# Design review: a minibinder against FliW

Target, the flagellar assembly factor FliW from Lachnospiraceae: MDINAKYFGQVSYEKNEAIHIINGLIGFEAYTEYLPIPFHEDSDSLISLQSLEDETLSFILMNPFGIRDDYSPSLSDEDLRELDAKASEDLSYYVVCVMRDSVAESTVNLKAPLVVNARTRQARQIILDQSEYTFRHVLGDMIKEES

Starting binder, 73 residues: MSLKEKLKEKFEKILEKSVKNYEKYKKKYGITVEEFVELVKDQIENVLEGYDIDDPEIFPLIYELFIILNNKK

Here is the predicted structure of the unmutated complex.
Amino acid sequence: MDINAKYFGQVSYEKNEAIHIINGLIGFEAYTEYLPIPFHEDSDSLISLQSLEDETLSFILMNPFGIRDDYSPSLSDEDLRELDAKASEDLSYYVVCVMRDSVAESTVNLKAPLVVNARTRQARQIILDQSEYTFRHVLGDMIKEES
Amino acid sequence: MSLKEKLKEKFEKILEKSVKNYEKYKKKYGITVEEFVELVKDQIENVLEGYDIDDPEIFPLIYELFIILNNKK
Repeated sequence: MDINAKYFGQVSYEKNEAIHIINGLIGFEAYTEYLPIPFHEDSDSLISLQSLEDETLSFILMNPFGIRDDYSPSLSDEDLRELDAKASEDLSYYVVCVMRDSVAESTVNLKAPLVVNARTRQARQIILDQSEYTFRHVLGDMIKEES
Repeated sequence: MSLKEKLKEKFEKILEKSVKNYEKYKKKYGITVEEFVELVKDQIENVLEGYDIDDPEIFPLIYELFIILNNKK
């Protein structure tokens, strides 16, 4: 199957690489079918979530555990049931970022991750009920100094 | 039609649907009008990567969403 991806041009993909986002992303509920394309082959730190329904629509997502290793999302029993989650290792997390003039000034939405069940290829954007997370966390505040 | 004009039409439809969808998110997650508008704005800004968010055709759509949702008080 082929698509003209916003950031990659012509991309061939297999059907089992696509994900279904239950009820779509917030604000984009009409779009449910996506292809996740990593910007770097050996890394999930930065992902293009390319719509299979509209070639001009692609989200840029980040792996929140790569930004903040103490990220500890807690899903409700309802969230787990809706994702058909049988084990925590079934789930992957991605967060929407908003790019600013510099990476350090950019923000990520740790409160509303896209949660993907890799086993079922189904996903849902979930708003966490955890007061430590907000819709806008500044990347520069979370970047650790390397020693 | 330019890519920017196509995005504007898409966002107009998104805004209309967002008015209907806010009550669902309010009931499920307890988010406020302000939180919801900011979240939708951020998702749109992410999609607009490489375009000016202060574009005079896009910025008013975000403001209109906020006004419409507040008038439903």

The site centred on FliW's hydrophobic Ile26, Phe28, Leu57, Phe59 and Val96, with charged Asp54, Arg100 and Arg136 around them. The binder engaged it mainly through helices 1 and 2. All structures and outcomes here were computed, and none was checked experimentally. Each variant was built on, and compared with, the best design so far, called the template.

## 1. p.Lys10Phe/p.Tyr29Trp/p.Ile44Phe/p.Asn46Ile

Binder Lys10 had bonded to target Asp54 and Thr56, while Tyr29 and Ile44 touched target Ile127 and Phe28. Binder Asn46 had hydrogen-bonded to the backbone of target Ile60 and Cys97. I'd call this set a predicted loser for binding. No reliable pose emerged. Isoleucine's side chain cannot make asparagine's bonds, but no edit could be blamed individually.

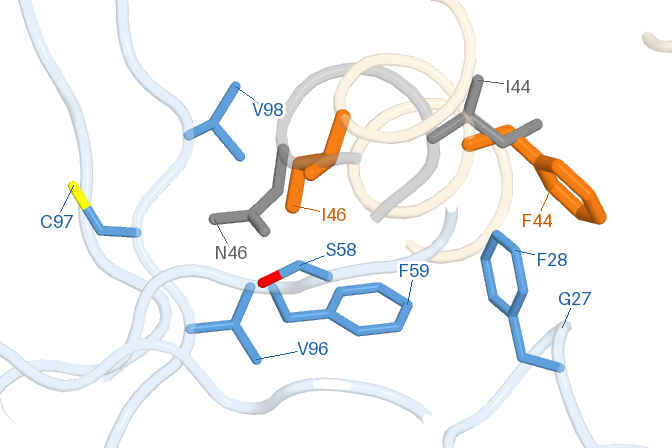
Edits p.Asn46Ile/p.Ile44Phe near target Phe28 and Cys97, with old side chains gray, new ones orange and target residues blue. The close-ups each come from a single predicted structure, whose polar contacts are dashed; some don't hold up in repeat predictions, and the text doesn't count them.

## 2. p.Asn46Ser

Besides its hydrogen bonds, Asn46 in helix 2 had packed against target Phe59, Ile60 and Val96. Predicted binding remained comparable, and the template stayed. Serine lost that packing but still bonded to the Cys97 backbone, which may have sufficed here.

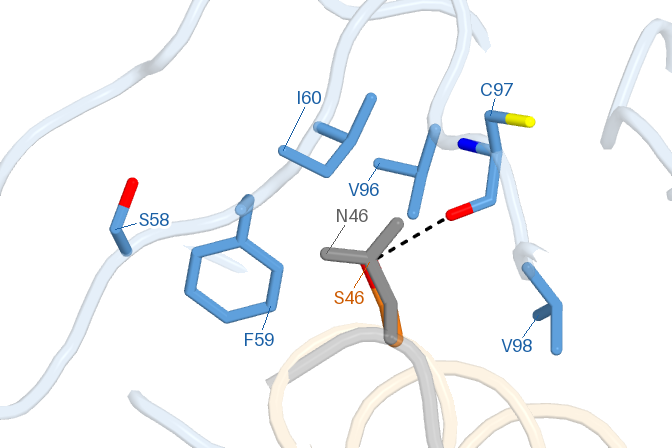
Edit p.Asn46Ser beside target Phe59, Ile60 and Cys97.

## 3. p.Phe36Ser/p.Leu39Phe/p.Val40Ile/p.Gln43Phe

These helix 2 residues had lain against target Ile26, Val40 only marginally. Binder Gln43 had hydrogen-bonded to the Ile26 backbone and target Gln125. Together the edits weakened predicted affinity. The binder could not be placed confidently, so lost packing and polar bonds were only possible causes.

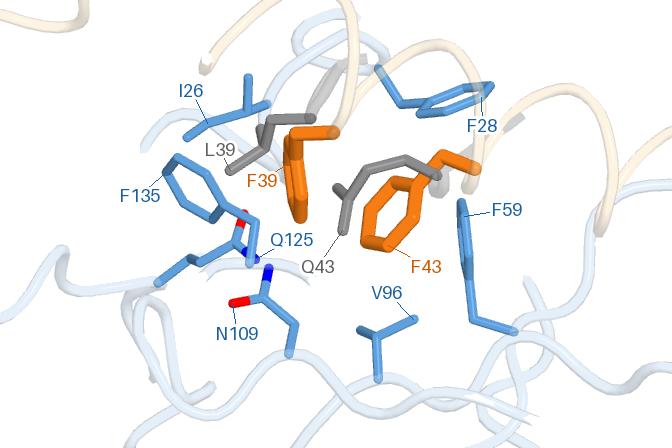
Edits p.Gln43Phe/p.Leu39Phe near target Ile26, Gln125 and Phe135.

## 4. p.Glu35Asp

Glu35 in helix 2 had rested on target Phe135. The variant roughly kept its predicted affinity and was not adopted. Aspartate still reached Phe135, suggesting that the extra length mattered little.

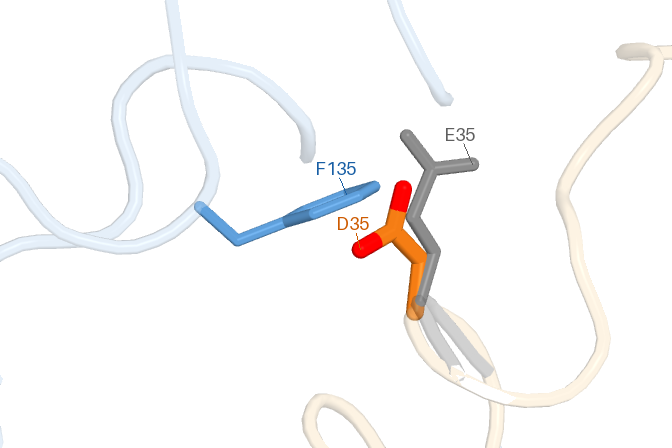
Edit p.Glu35Asp beside target Phe135.

## 5. p.Glu38Ser

Glu38 in helix 2 had packed against target Arg136. Predicted binding improved greatly, and this variant became the template. Serine hydrogen-bonded to Arg136, binder Gln43 reached target Val96, and binder Glu49 gained a backbone bond to target Lys6. The smaller side chain may have let the helix settle better.

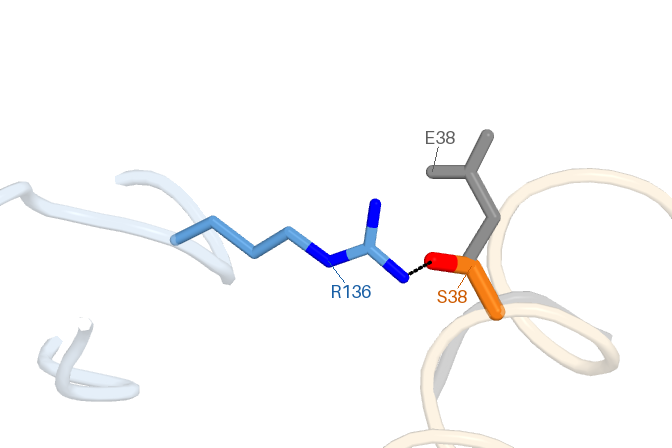
Edit p.Glu38Ser beside target Arg136.

## 6. p.Lys10Leu/p.Ser38Glu/p.Glu49Tyr

Binder Lys10 had contacted target Asp54 and Leu57, Ser38 had bonded to target Arg136, and loop residue Glu49 had lain on target Ile60 and Met99. Incorporating these edits boosted predicted affinity greatly, and all were carried forward.

Leu10 packed against target Phe28, Tyr31 and Leu57, the restored Glu38 formed a salt bridge with Arg136, and Tyr49 kept its predecessor's contacts. Covering hydrophobic surface with leucine plausibly helped, although this variant did not isolate that effect.

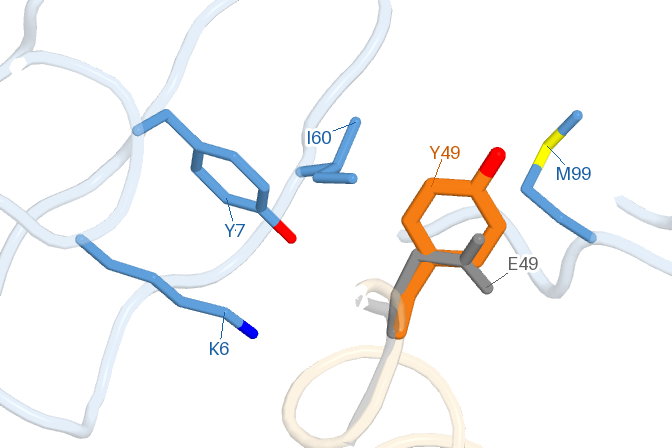
Edit p.Glu49Tyr among target Lys6, Tyr7, Ile60 and Met99.

## 7. p.Asn46Ser

In the new template, binder Asn46 still touched target Phe59, Ile60 and Val96. I'd call the edit a predicted loser this time. Serine bonded to the backbone of target Ile60 and Cys97 but gave up the packing, and binder Leu10 lost target Leu57. Given variant 2, serine's cost apparently depended on the surrounding sequence.

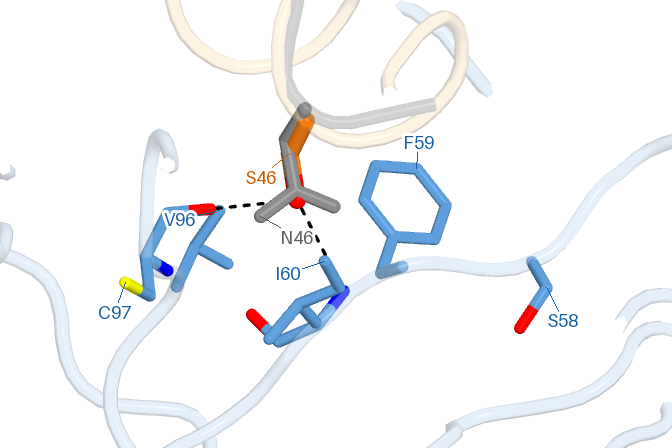
Edit p.Asn46Ser near target Ile60, Val96 and Cys97.

## 8. p.Ser18Leu/p.Ile44Phe/p.Glu45Leu

Binder Ser18 and Ile44 had touched target Gly27 and Phe28, and Glu45 had paired with target Arg100. Modelled binding deteriorated sharply. Leu18 made no lasting contact, Phe44 stayed on Phe28, and Leu45 exchanged the salt bridge for packing on target Val98. The lost charge pair or the added bulk could have been responsible.

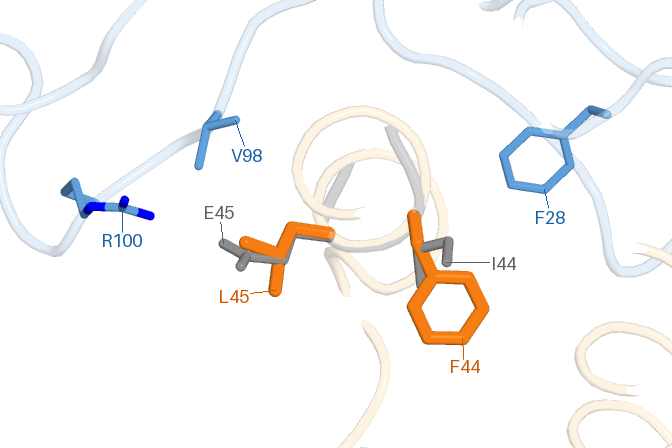
Edits p.Glu45Leu/p.Ile44Phe near target Phe28, Val98 and Arg100.

## 9. p.Val47Ala

Val47 in helix 2 had nestled among target Phe28, Leu57 and Phe59. The edit severely weakened predicted affinity. Alanine kept a backbone bond to target Lys6 and touched both rings, but neither it nor binder Leu10 reached Leu57. It probably underfilled this hydrophobic patch.

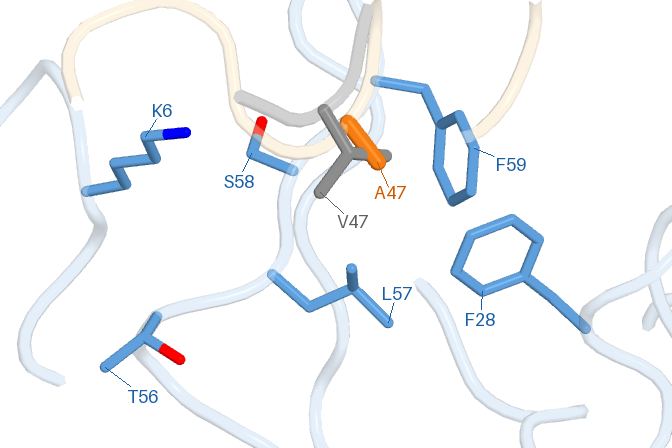
Edit p.Val47Ala among target Phe28, Leu57 and Phe59.

## 10. p.Ile67Val

Ile67 in helix 3 had made no consistent contact with FliW. The variant kept about the same predicted affinity, leaving the template unchanged. Valine also stayed off the interface, which likely explained the indifference.

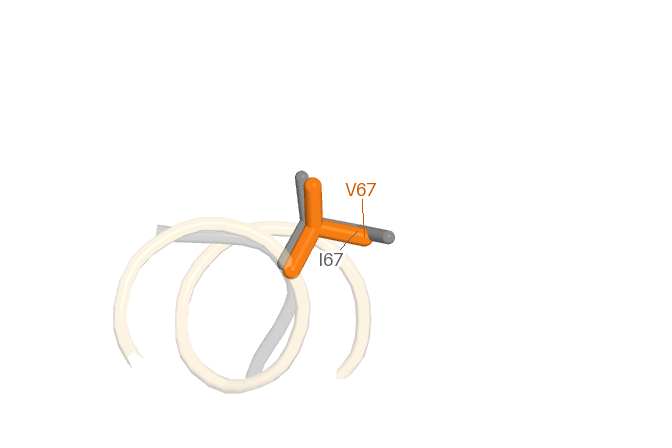
Edit p.Ile67Val, with no target residue close enough to draw.

## 11. p.Asn46His

Binder Asn46 had combined close packing with bonds to the backbone of target Ile60 and Cys97. Predicted binding fell far below the template's. No dependable pose was found, but the larger, rigid ring may not have fitted where asparagine and serine could.

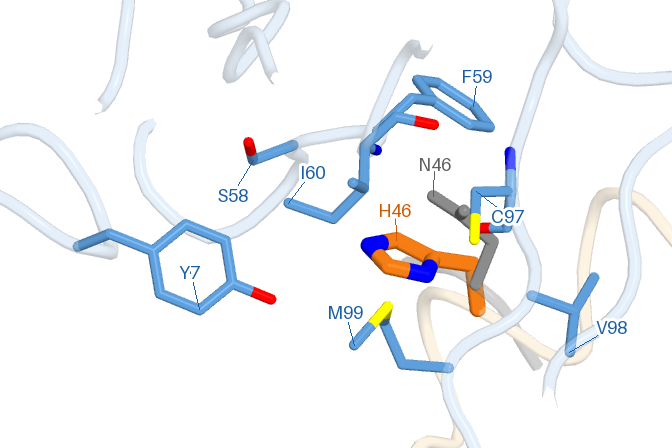
Edit p.Asn46His near target Phe59, Ile60 and Cys97.

## 12. p.Leu10Lys

Leu10 in helix 1 had covered target Phe28, Tyr31 and Leu57. Restoring lysine reduced predicted affinity greatly. It regained the salt bridge to target Asp54 but lost leucine's packing. This isolated reversal suggested that hydrophobic contact was worth more here than the charge pair.

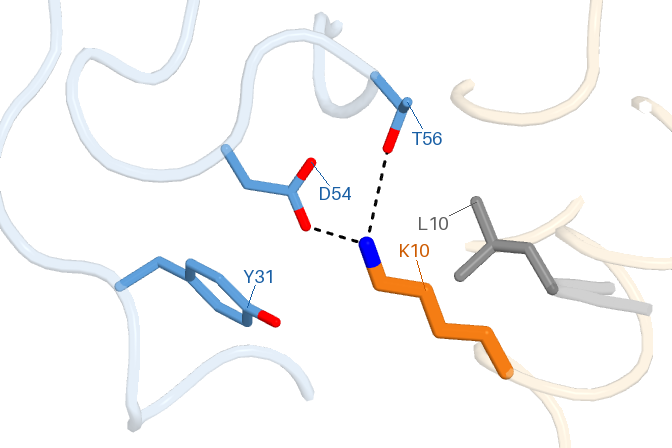
Edit p.Leu10Lys near target Tyr31, Asp54 and Thr56, with the old binder laid onto the new pose.

## 13. p.Leu10Lys/p.Asn46Ser/p.Phe66Leu

Binder Leu10 and Asn46 had packed around target Leu57 and Phe59 respectively, while Phe66 in helix 3 had no steady partner on FliW. I'd call the combination a heavy loser in predicted binding. Lys10 and Ser46 made only polar contacts, and Leu66 touched target Phe39 and Leu46, outside the main site. Judging by variant 12, lysine alone could have explained the loss.

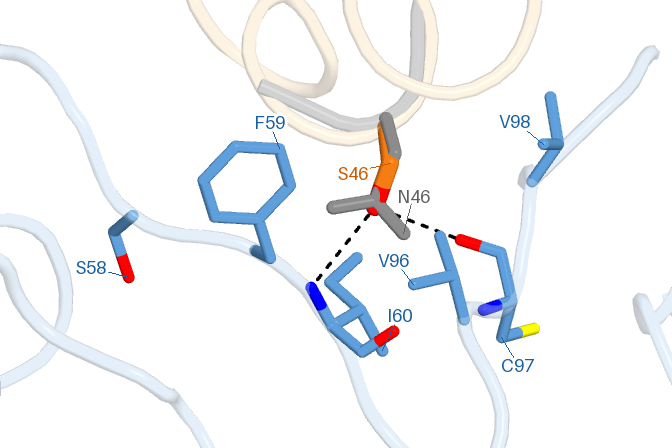
Edit p.Asn46Ser beside target Ile60, Cys97 and Val98.

## 14. p.Lys17Glu/p.Lys28Arg/p.Leu39Pro/p.Ile44Phe

Binder Lys17 had touched target Ala30, and Lys28 had paired with target Asp79 and Glu82. Binder Leu39 had rested on target Ile26 and Phe135, and Ile44 on target Phe28. Predicted binding deteriorated.

Arg28 added a salt bridge to target Glu78, but Glu17 sat near the like-charged target Glu29. Pro39 and Phe44 kept the old partners, although proline may have strained helix 2.

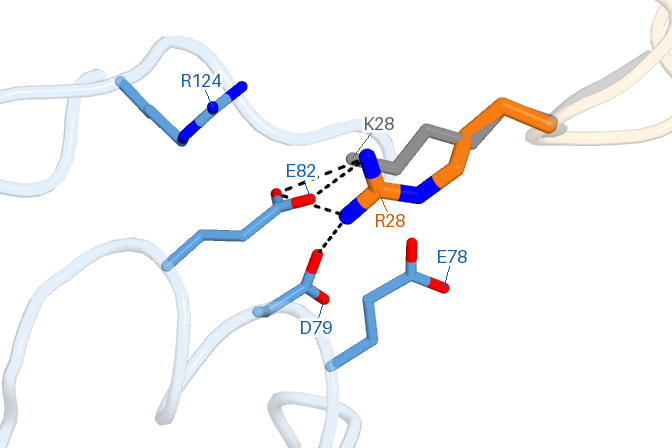
Edit p.Lys28Arg near target Glu78, Asp79, Glu82 and Arg124.

## 15. p.Asp42Ile/p.Gln43Trp/p.Val47Leu/p.Tyr51Ser

Binder Asp42 had paired with target Arg136, Gln43 and Tyr51 had bonded to the backbone of target Ile26 and Thr56, and Val47 had touched target Phe28. The edits weakened predicted affinity. Ile42 and Trp43 packed more widely, but each of those earlier interactions vanished. Added hydrophobic contact apparently did not compensate.

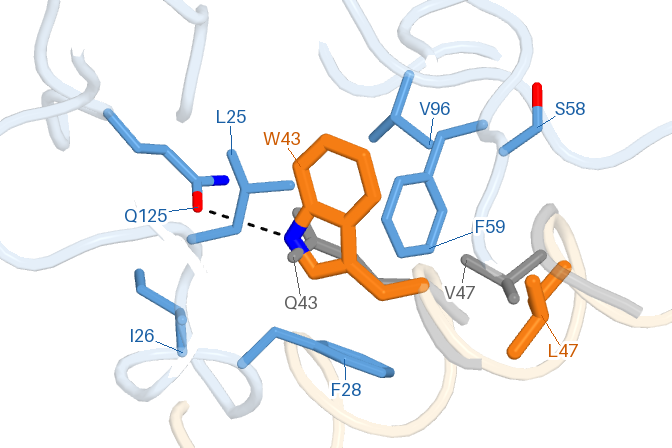
Edits p.Gln43Trp/p.Val47Leu among target Ile26, Phe28, Phe59 and Gln125.

## 16. p.Leu10Lys/p.Tyr29Asn/p.Ile58Phe

Binder Leu10 had lain on target Phe28, Tyr31 and Leu57, and Tyr29 on target Ile127. Ile58 in helix 3 had no stable target contact. The variant lost much of its predicted affinity. Lys10 paired with target Asp54 and kept Leu57 but left both rings. Contacts at the other edited positions were unchanged, again implicating lysine.

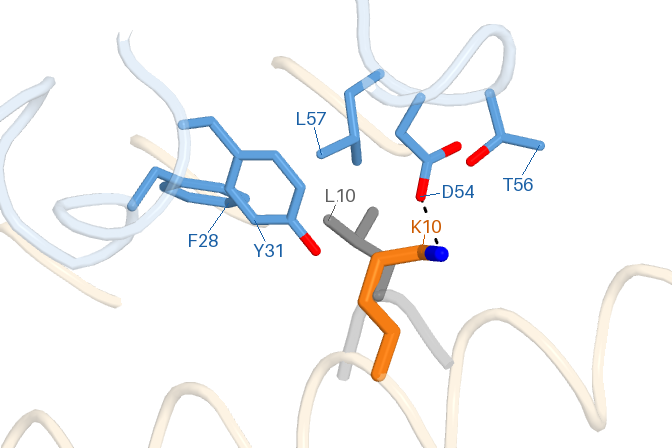
Edit p.Leu10Lys near target Phe28, Tyr31, Asp54 and Leu57.

## 17. p.Lys17Asp/p.Asn46Ser/p.Pro60Lys/p.Lys73Ile

Binder Lys17 had touched target Ala30, and Asn46 had packed on target Phe59, Ile60 and Val96. Binder Pro60 and Lys73 had no persistent target contacts. Predicted binding improved, and this variant became the template.

Asp17 hydrogen-bonded to the backbone of target Glu29 and Ala30, despite Glu29's like charge. Ser46 kept only its bonds to the target backbone, while Lys60 and Ile73 stayed off the interface. Asp17's bonds, or removing proline from helix 3, may have outweighed serine's earlier cost, but neither was tested alone.

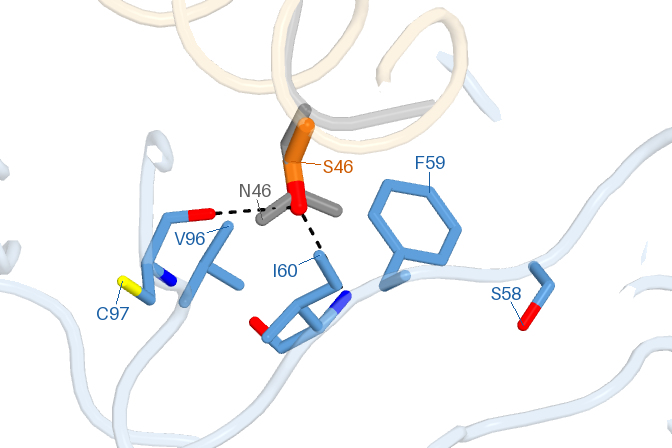
Edit p.Asn46Ser near target Phe59, Ile60 and Cys97.

## The final design and what FliW wants

Variant 17 was the best design, with far better predicted binding than the start. It carried p.Lys10Leu/p.Lys17Asp/p.Asn46Ser/p.Glu49Tyr/p.Pro60Lys/p.Lys73Ile.

Final sequence: MSLKEKLKELFEKILEDSVKNYEKYKKKYGITVEEFVELVKDQIESVLYGYDIDDPEIFKLIYELFIILNNKI

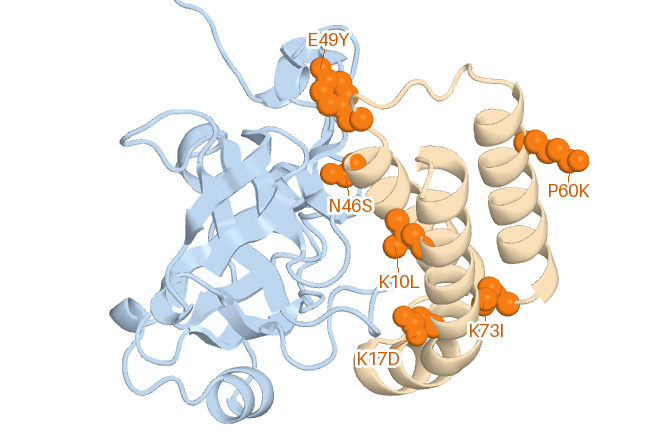
The final complex, with the target pale blue, the binder pale orange and side chains that differ from the start as orange spheres.

The predictions most clearly favored aliphatic side chains around target Leu57: leucine at binder position 10 and valine at 47. Position 46 suited a small polar residue able to bond to the target backbone, with asparagine matching or beating serine in direct comparisons. At 38, facing target Arg136, serine helped on its own, although the final design used glutamate. Binder Asp17, Asp42, Gln43, Glu45 and Tyr49 were supported only by combined edits.

The predictions argued against lysine at 10, alanine at 47 and histidine at 46. Less directly, they also disfavored replacing helix 2's polar contacts with bulky hydrophobic side chains.